Target, a polymer-forming cytoskeletal protein from Planctomycetota (possibly a single domain of it): MAENSGGNTVIGSDASFKGEITFEGAMRVDGKFEGKIHSKGKLSLGRTAEIQAEVNAAHVTIEGGFRGQVSAQDRVEIAATARVQGDIRSTKLVVAEGATLVGNVNVSPDALKGSAPVNPQQPRPPEPPRR

Starting binder, a nanobody: QVQLQESGGGVVGPGGSLRLACAFSGRTSGILLAAWFRQTPGEERDFVAAINWNSGSTSYGDFVEGRFTITRDNAKNTVNLQMNFLKPEDTADYYCAAFVLSSRGTLEIYWGQGTQVTVSS

Folding the sequences together gives this model.
């Protein structure tokens, strides 16, 4: 019989992955990841995460290690436990006391206009039809 | 829960080819990505290849250098790894994995049992 019944139900700190993930809604990552993450939703990087990635999402919360680029439409939240190196682009940024943040930050109401696609492998969708 | 079962491992000479298959059964909703990893004794698992479940976009570890191809077979509900021009350095246990967004919103990894690939000189 297959013996995968006791496998991890969450990404643990000893797992690593390289690649491209696309998701809708909300997702939490607690393990290692290198690559690209794309969503119109919320990404949470847990305390044990070690992420090296290009991230595009609406809302990004970082509690662990991150290196790379984040473009967040609505907000980036950097928790006290976070260790962030790289570039952040968002309309809002919250940084807790104790966080490490090294790199370039572009935060304004217009930070993402005309810079990063929401769907990186496609043109931006047209405006909805008037109805 | 999703369950994964690998097959297709074996012994092959240098320059040979093997085709690994990973069969998915059980609950397959929420899969975002399927992937292959490999591991040699005393080392961490190395990323081999991944395929995005929805778009079909693929990615490969640097050591692959165009020799392997990951594909998804809709009819068989499998993900396959075609391995060509195998080298002794490709000898390892090969594992398939599914990256699943759970109903609680956590990214989870489910692993197969592994299949041994041996490239003997």
């Amino acid at each position: 019989m297959a013996e995968n019944s006791g496998g991890n139900t969450v990404i643990g700190s000893d797992a690593s992955f390289k690649g491209e993930i696309t998701f809708e809604g909300a997702m939490r990552v607690d393990g290692k990841f290198e690559g690209k993450i794309h969503s119109k939703g919320k990404l949470s990087l847990g305390r044990t995460a070690e992420i090296q990635a290009e991230v595009n999402a609406a809302h990004v919360t970082i509690e662990g290690g991150f290196r790379g680029q984040v473009s967040a439409q609505d907000r980036v939240e950097i928790a006290a436990t976070a260790r962030v190196q790289g570039d952040i682009r968002s309309t809002k940024l919250v940084v807790a006391e104790g966080a490490t943040l090294v790199g370039n930050v572009n935060v304004s109401p217009d930070a993402l206009k005309g810079s990063a696609p929401v769907n990186p492998q496609q043109p931006r969708p047209p405006e909805p039809p008037r109805r | 829960q999703v369950q994964l079962q690998e097959s297709g491992g074996g012994v092959v000479g240098p320059g040979g080819s093997l085709r690994l298959a990973c069969a998915f059964s059980g609950r397959t909703s929420g899969i975002l990505l399927a992937a292959w990893f490999r591991q040699t004794p005393g080392e961490e698992r190395d990323f081999v290849a991944a395929i995005n479940w929805n778009s079909g976009s693929t990615s490969y570890g640097d050591f692959v250098e165009g020799r392997f191809t990951i594909t998804r077979d809709n009819a068989k509900n499998t993900v396959n790894l075609q391995m060509n021009f195998l080298k002794p350095e490709d000898t390892a246990d090969y594992y398939c994995a599914a990256f699943v967004l759970s109903s609680r919103g956590t990214l989870e990894i489910y692993w197969g049992q592994g299949t041994q690939v041996t490239v003997s000189s």

The target site includes the strand residues Lys18 to Phe23, Ala26 to Val29 and Phe33, along with loop residues such as Asp14 to Phe17. The nanobody initially meets it with CDR1, CDR3 and the framework residues Phe37 and Phe47. Numbering runs sequentially along each chain, without an antibody scheme.

All structures and binding effects here come from a model, and none has been tested experimentally. Each design makes a replacement in the working design, the best so far, and is compared with it.

What does L107T do in CDR3?

Prediction: Binding is predicted to diminish sharply. The binder's Leu107 lies against the target's Ile21, Met27 and Val29 and forms a backbone-to-backbone hydrogen bond with Arg28. With threonine, the model finds no reliable placement for the nanobody. A shorter, more polar side chain probably covers this hydrophobic patch poorly, so Leu107 stays.

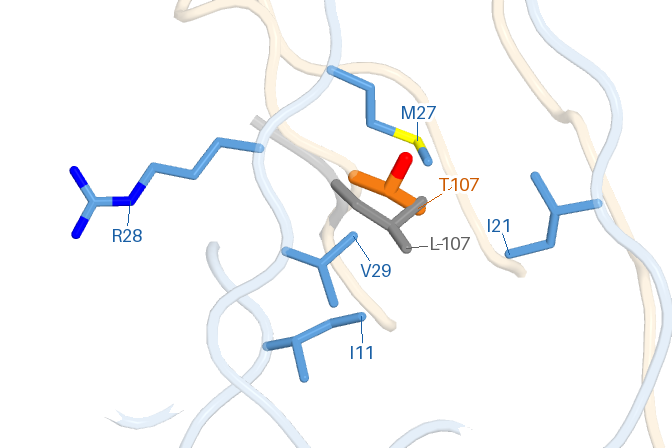
L107T overlaid on the earlier pose, with the old side chain gray, the new one orange, and target residues including Ile21, Met27 and Val29 blue. In every panel, a dashed line is a polar contact in that particular model; the text goes by what most predictions agree on, which may be fewer bonds.

How does L33H fare in CDR1?

Prediction: It is predicted to diminish binding greatly. The binder's Leu33 touches the target's Phe17 and Ile21, whereas the histidine design has no dependable bound structure. A flat, polar ring may be a poor match for these two nonpolar neighbors. Leucine is kept.

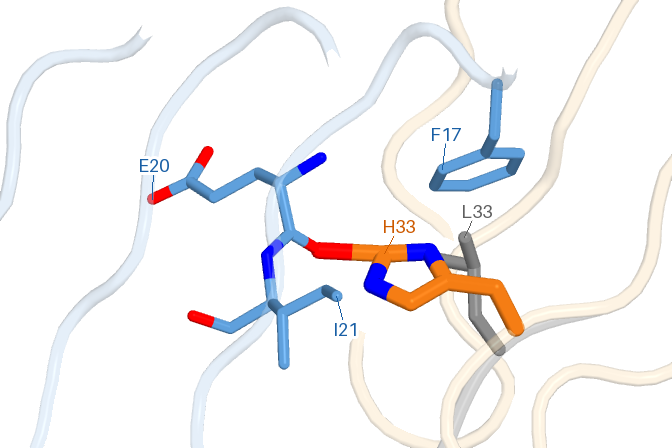
L33H beside the target's Phe17, Glu20 and Ile21.

What follows from S59N in CDR2?

Prediction: The replacement is expected to diminish binding and is dropped. The binder's Ser59 only grazes the target's Lys18 and Gly19, yet with asparagine the complex becomes uncertain. Such light contacts do not explain the loss.

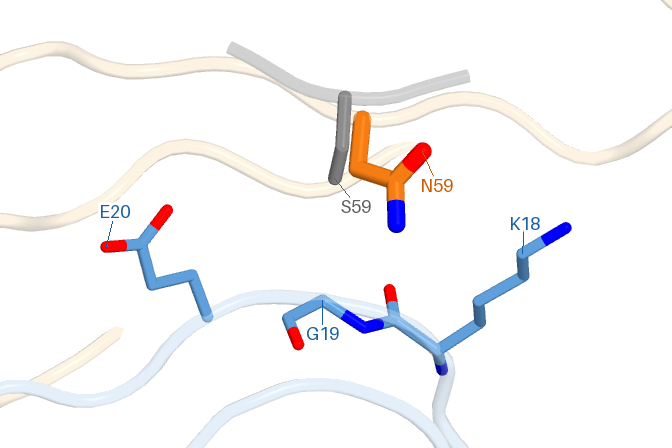
S59N with the target's Lys18, Gly19 and Glu20.

What about phenylalanine at position 33, L33F?

Prediction: This too is predicted to diminish binding steeply. Leucine's contacts with the target's Phe17 and Ile21 give way to an arrangement the model cannot settle. Since phenylalanine is nonpolar, the position seems to need a particular size and shape as well as hydrophobicity. Leu33 remains.

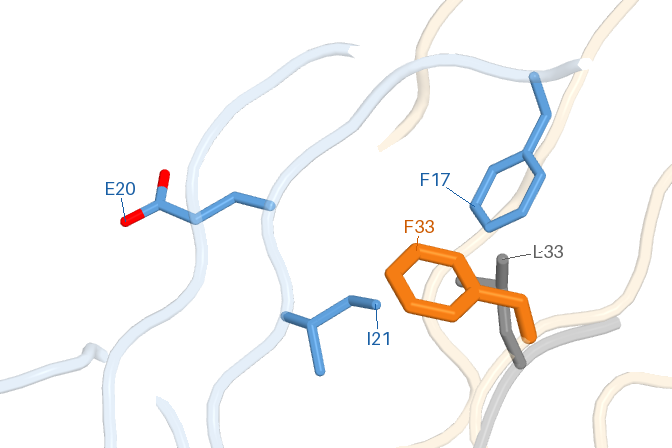
L33F near the target's Phe17, Glu20 and Ile21.

How does the nanobody respond to I109Y in CDR3?

Prediction: Modelled binding diminishes by a wide margin. The binder's Ile109 just brushes the target's Asn8, and the tyrosine design cannot be positioned with confidence. The ring may need more room than is available, though that faint contact offers little evidence. The working design is unchanged.

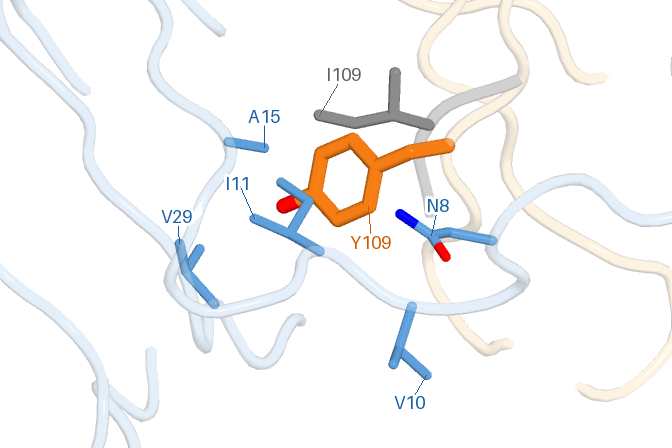
I109Y overlaid on the earlier pose, near the target's Asn8, Val10 and Ile11.

And tyrosine one position earlier, E108Y?

Prediction: It is predicted to diminish binding severely and is set aside. The binder's Glu108 has no lasting contact with the target, but exchanging its charged side chain for an aromatic one leaves the binding mode unresolved. The contacts give no reason for this.

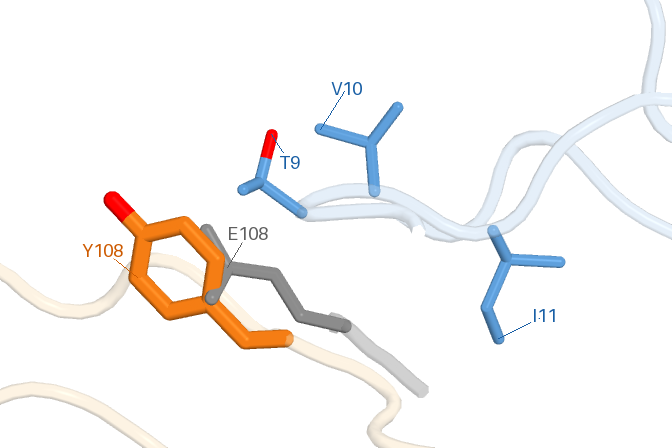
E108Y overlaid on the earlier pose, with the target's Thr9, Val10 and Ile11.

What is the effect of L32K in CDR1?

Prediction: Expect it to diminish binding greatly. The binder's Leu32 rests on the target's Ile21 and Phe23, while with lysine no trustworthy complex emerges. The likely cause is trading a branched, nonpolar side chain for a charged one against a hydrophobic surface. Leu32 is retained.

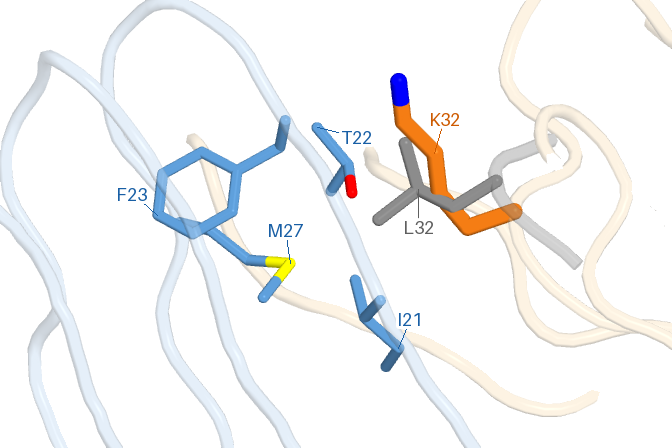
L32K with the target's Ile21, Thr22, Phe23 and Met27.

What happens with F99L in CDR3?

Prediction: It is predicted to boost binding greatly. The binder's Phe99 contacts the target's Phe17, and leucine reaches both Phe17 and Phe33. The nanobody also shifts, bringing its Ala35 and Ala97 against Phe17 and its Phe37 against the target's Ala15. A smaller side chain that is still hydrophobic apparently lets it settle more closely around Phe17. This becomes the working design.

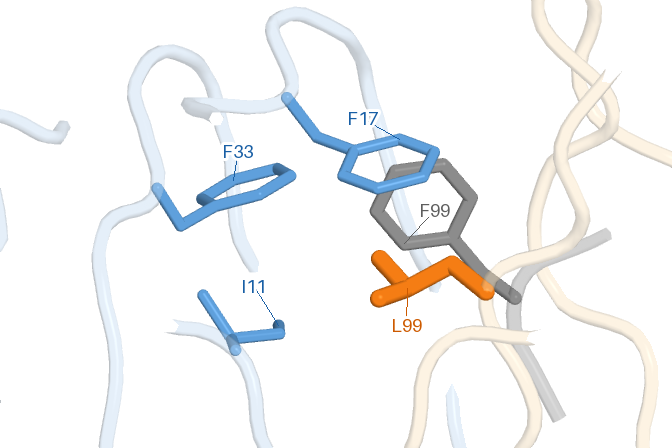
F99L among the target's Ile11, Phe17 and Phe33.

How does L32G perform in this background?

Prediction: Computed binding diminishes sharply. In the working design, Leu32 touches the target's Ile21. Glycine keeps no consistent contact, and the nanobody changes position. Together with the lysine result, this suggests that Ile21 needs a nonpolar side chain over it, so leucine stays.

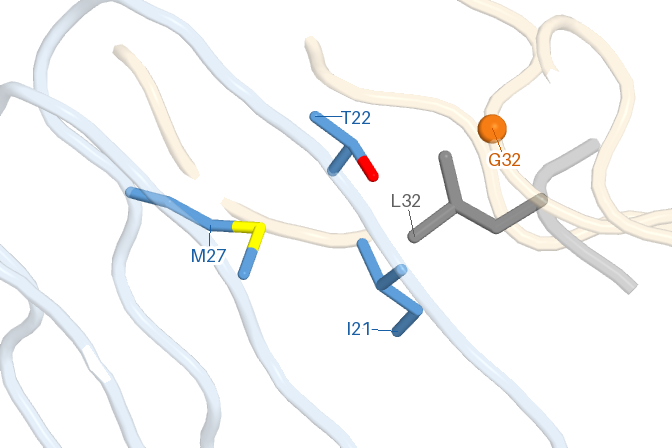
L32G next to the target's Ile21, Thr22 and Met27.

What does E108Y do with Leu99 present?

Prediction: It is predicted to leave binding about the same and is not adopted. The binder's Glu108 now skims the target's Asn8 and Thr9. Tyrosine sits more fully against Thr9, but the binder's Ser59 loses a hydrogen bond to the backbone of the target's Lys18, and the two changes may cancel. Given its earlier result, this replacement's effect depends on the rest of the binder.

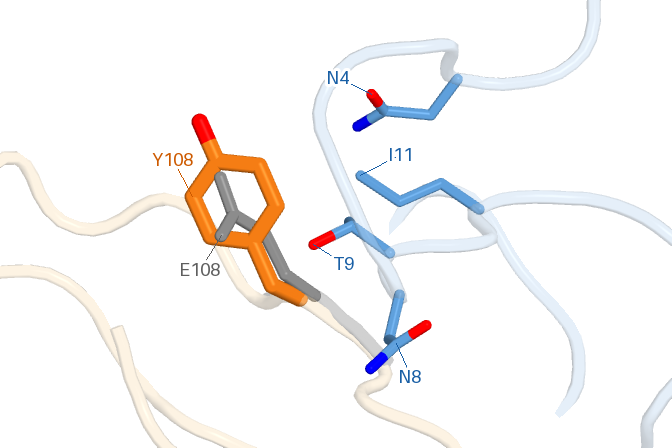
E108Y with the target's Asn8, Thr9 and Ile11.

Where does I109N lead?

Prediction: This replacement is expected to diminish binding heavily. The binder's Ile109 now lies against the target's Phe17, and with asparagine the model cannot place the nanobody reliably. An amide of roughly isoleucine's length may be awkward to bury beside the ring. The working design keeps isoleucine.

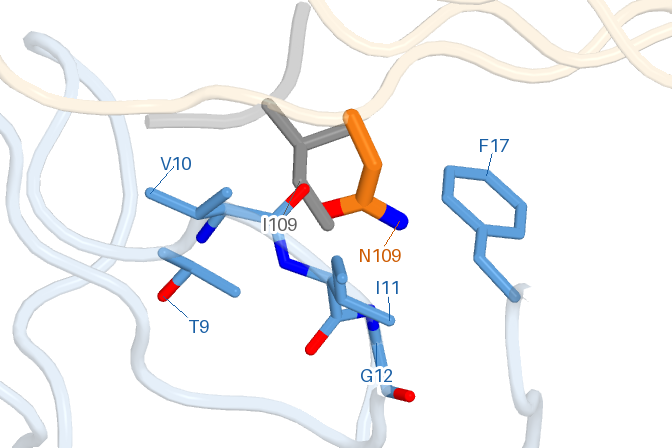
I109N near the target's Val10, Ile11 and Phe17.

What comes of G105N in CDR3?

Prediction: Binding is predicted to get a boost. The binder's Gly105 forms a backbone hydrogen bond with the backbone of the target's Arg28. Asparagine preserves it and adds contact with the target's Ala26, so the gain plausibly comes from extra contact without disturbing the backbone pairing. The working design is now F99L/G105N.

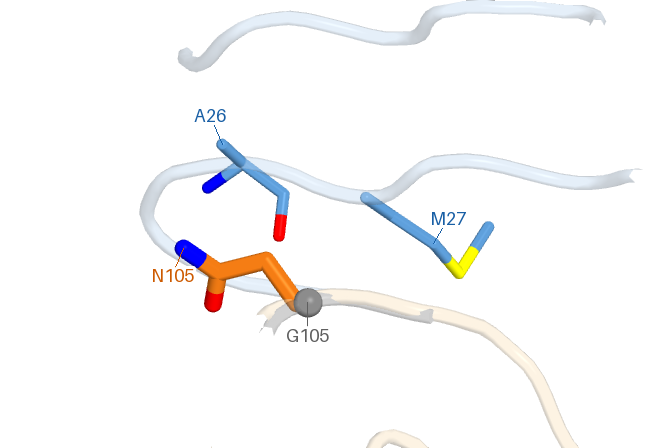
G105N beside the target's Ala26 and Met27.

What if position 33 takes alanine, L33A?

Prediction: The design is predicted to have greatly diminished binding. Leucine spans the target's Phe17 and Ile21, but alanine reaches only Phe17. The nanobody moves, and its Ala97 and Ile109 lose Phe17. With alanine apparently too short and both rings ill-fitting, Leu33 stays as the best match tried.

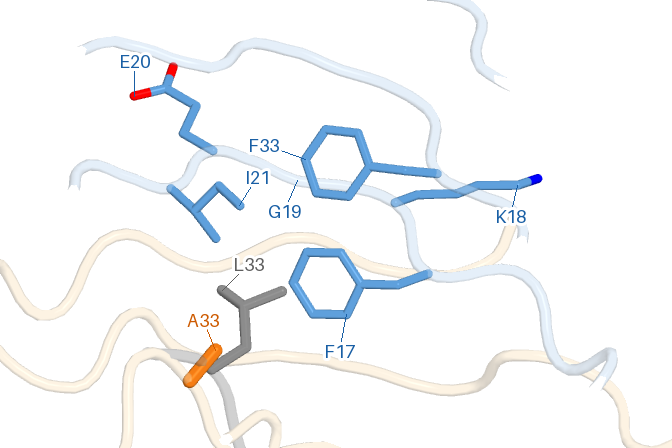
L33A with target residues including Phe17, Ile21 and Phe33.

How does serine fare at position 109, I109S?

Prediction: It is predicted to boost binding. Serine keeps isoleucine's contact with the target's Phe17. In addition, the binder's framework Trp111 now meets Phe17, and its Ser57 in CDR2 hydrogen-bonds to the target's Glu20. Tyrosine and asparagine are both larger than serine, so small size may be what counts, perhaps by making room for Trp111. The working design becomes F99L/G105N/I109S.

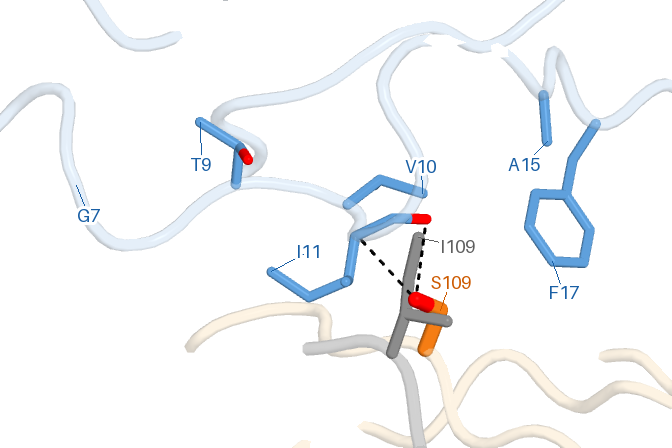
I109S among the target's Val10, Ile11, Ala15 and Phe17.

What does S59Y change?

Prediction: Modelled binding is essentially unchanged, and serine is kept. The binder's Ser59 is at the fringe of the target's Lys18 and Gly19, while tyrosine lies along Gly19 and Glu20. Added contact therefore need not raise predicted affinity. Why tyrosine is tolerated here when asparagine was not, in the starting binder, is unclear.

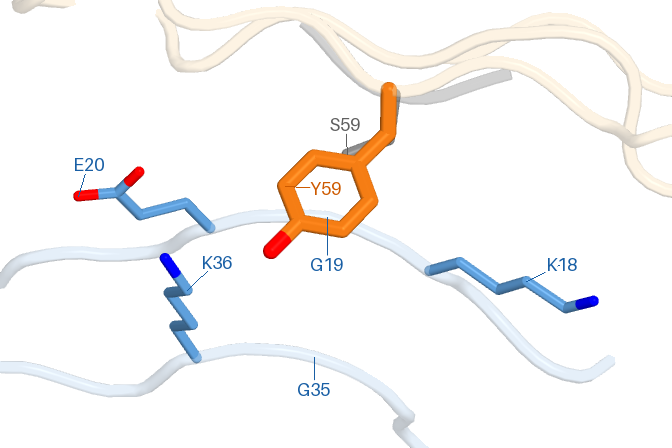
S59Y alongside the target's Lys18, Gly19 and Glu20.

What is the result of L99G?

Prediction: It is predicted to diminish binding steeply, so Leu99 stays. Leucine touches the target's Phe17 and Phe33, whereas glycine hardly reaches Phe17. The nanobody shifts and its Trp111 leaves Phe17. This position seems to need an intermediate size, with phenylalanine too bulky and glycine leaving a gap.

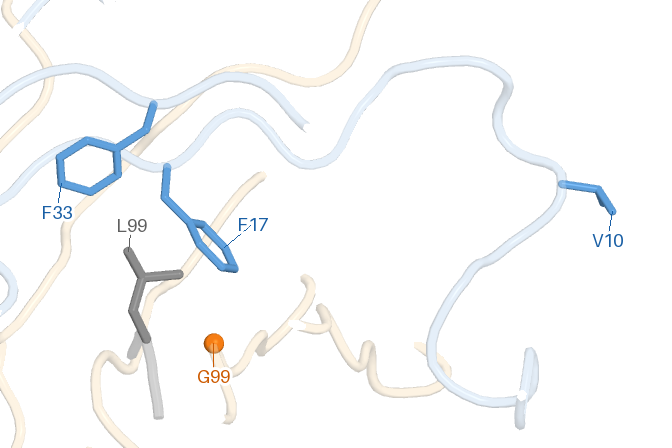
L99G with the target's Val10, Phe17 and Phe33.

The best design overall is F99L/G105N/I109S, with a confidently modelled interface and a large predicted boost in binding over the starting nanobody.

Final sequence: QVQLQESGGGVVGPGGSLRLACAFSGRTSGILLAAWFRQTPGEERDFVAAINWNSGSTSYGDFVEGRFTITRDNAKNTVNLQMNFLKPEDTADYYCAALVLSSRNTLESYWGQGTQVTVSS

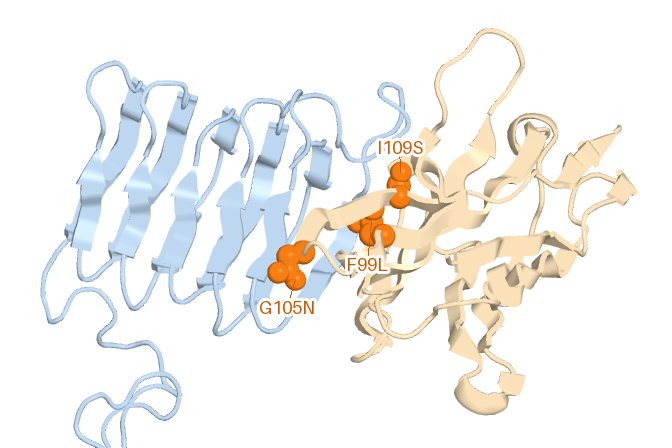
The whole final complex, with the target pale blue, the binder pale orange and the side chains that differ from the start as orange spheres.

What does this target want from a binder?

The predictions favor a close, largely nonpolar enclosure of the target's Phe17, supplied by the binder's Leu33, Ala35, Phe37, Ala97, Leu99, Ser109 and Trp111. Leucine is the preferred side chain among those tried at binder positions 32 and 33, covering the target's Ile21; at 99, reaching Phe33; and at 107, against Met27 and Val29. Position 109 does best with a small serine.

Around this core, the favored design pairs the backbone of its Asn105 and Leu107 with the target's Arg28, and Asn105 also touches Ala26. Its Asn52 and Ser57 hydrogen-bond to the target's Glu20, though neither was varied.

The predictions argue against lysine or glycine at binder position 32, rings or alanine at 33, phenylalanine or glycine at 99, threonine at 107, tyrosine at 109, and asparagine at 59 or 109. Tyrosine at 59 or 108 offers no predicted gain. Overall, they favor side chains sized to fit the target's hydrophobic surface over added bulk.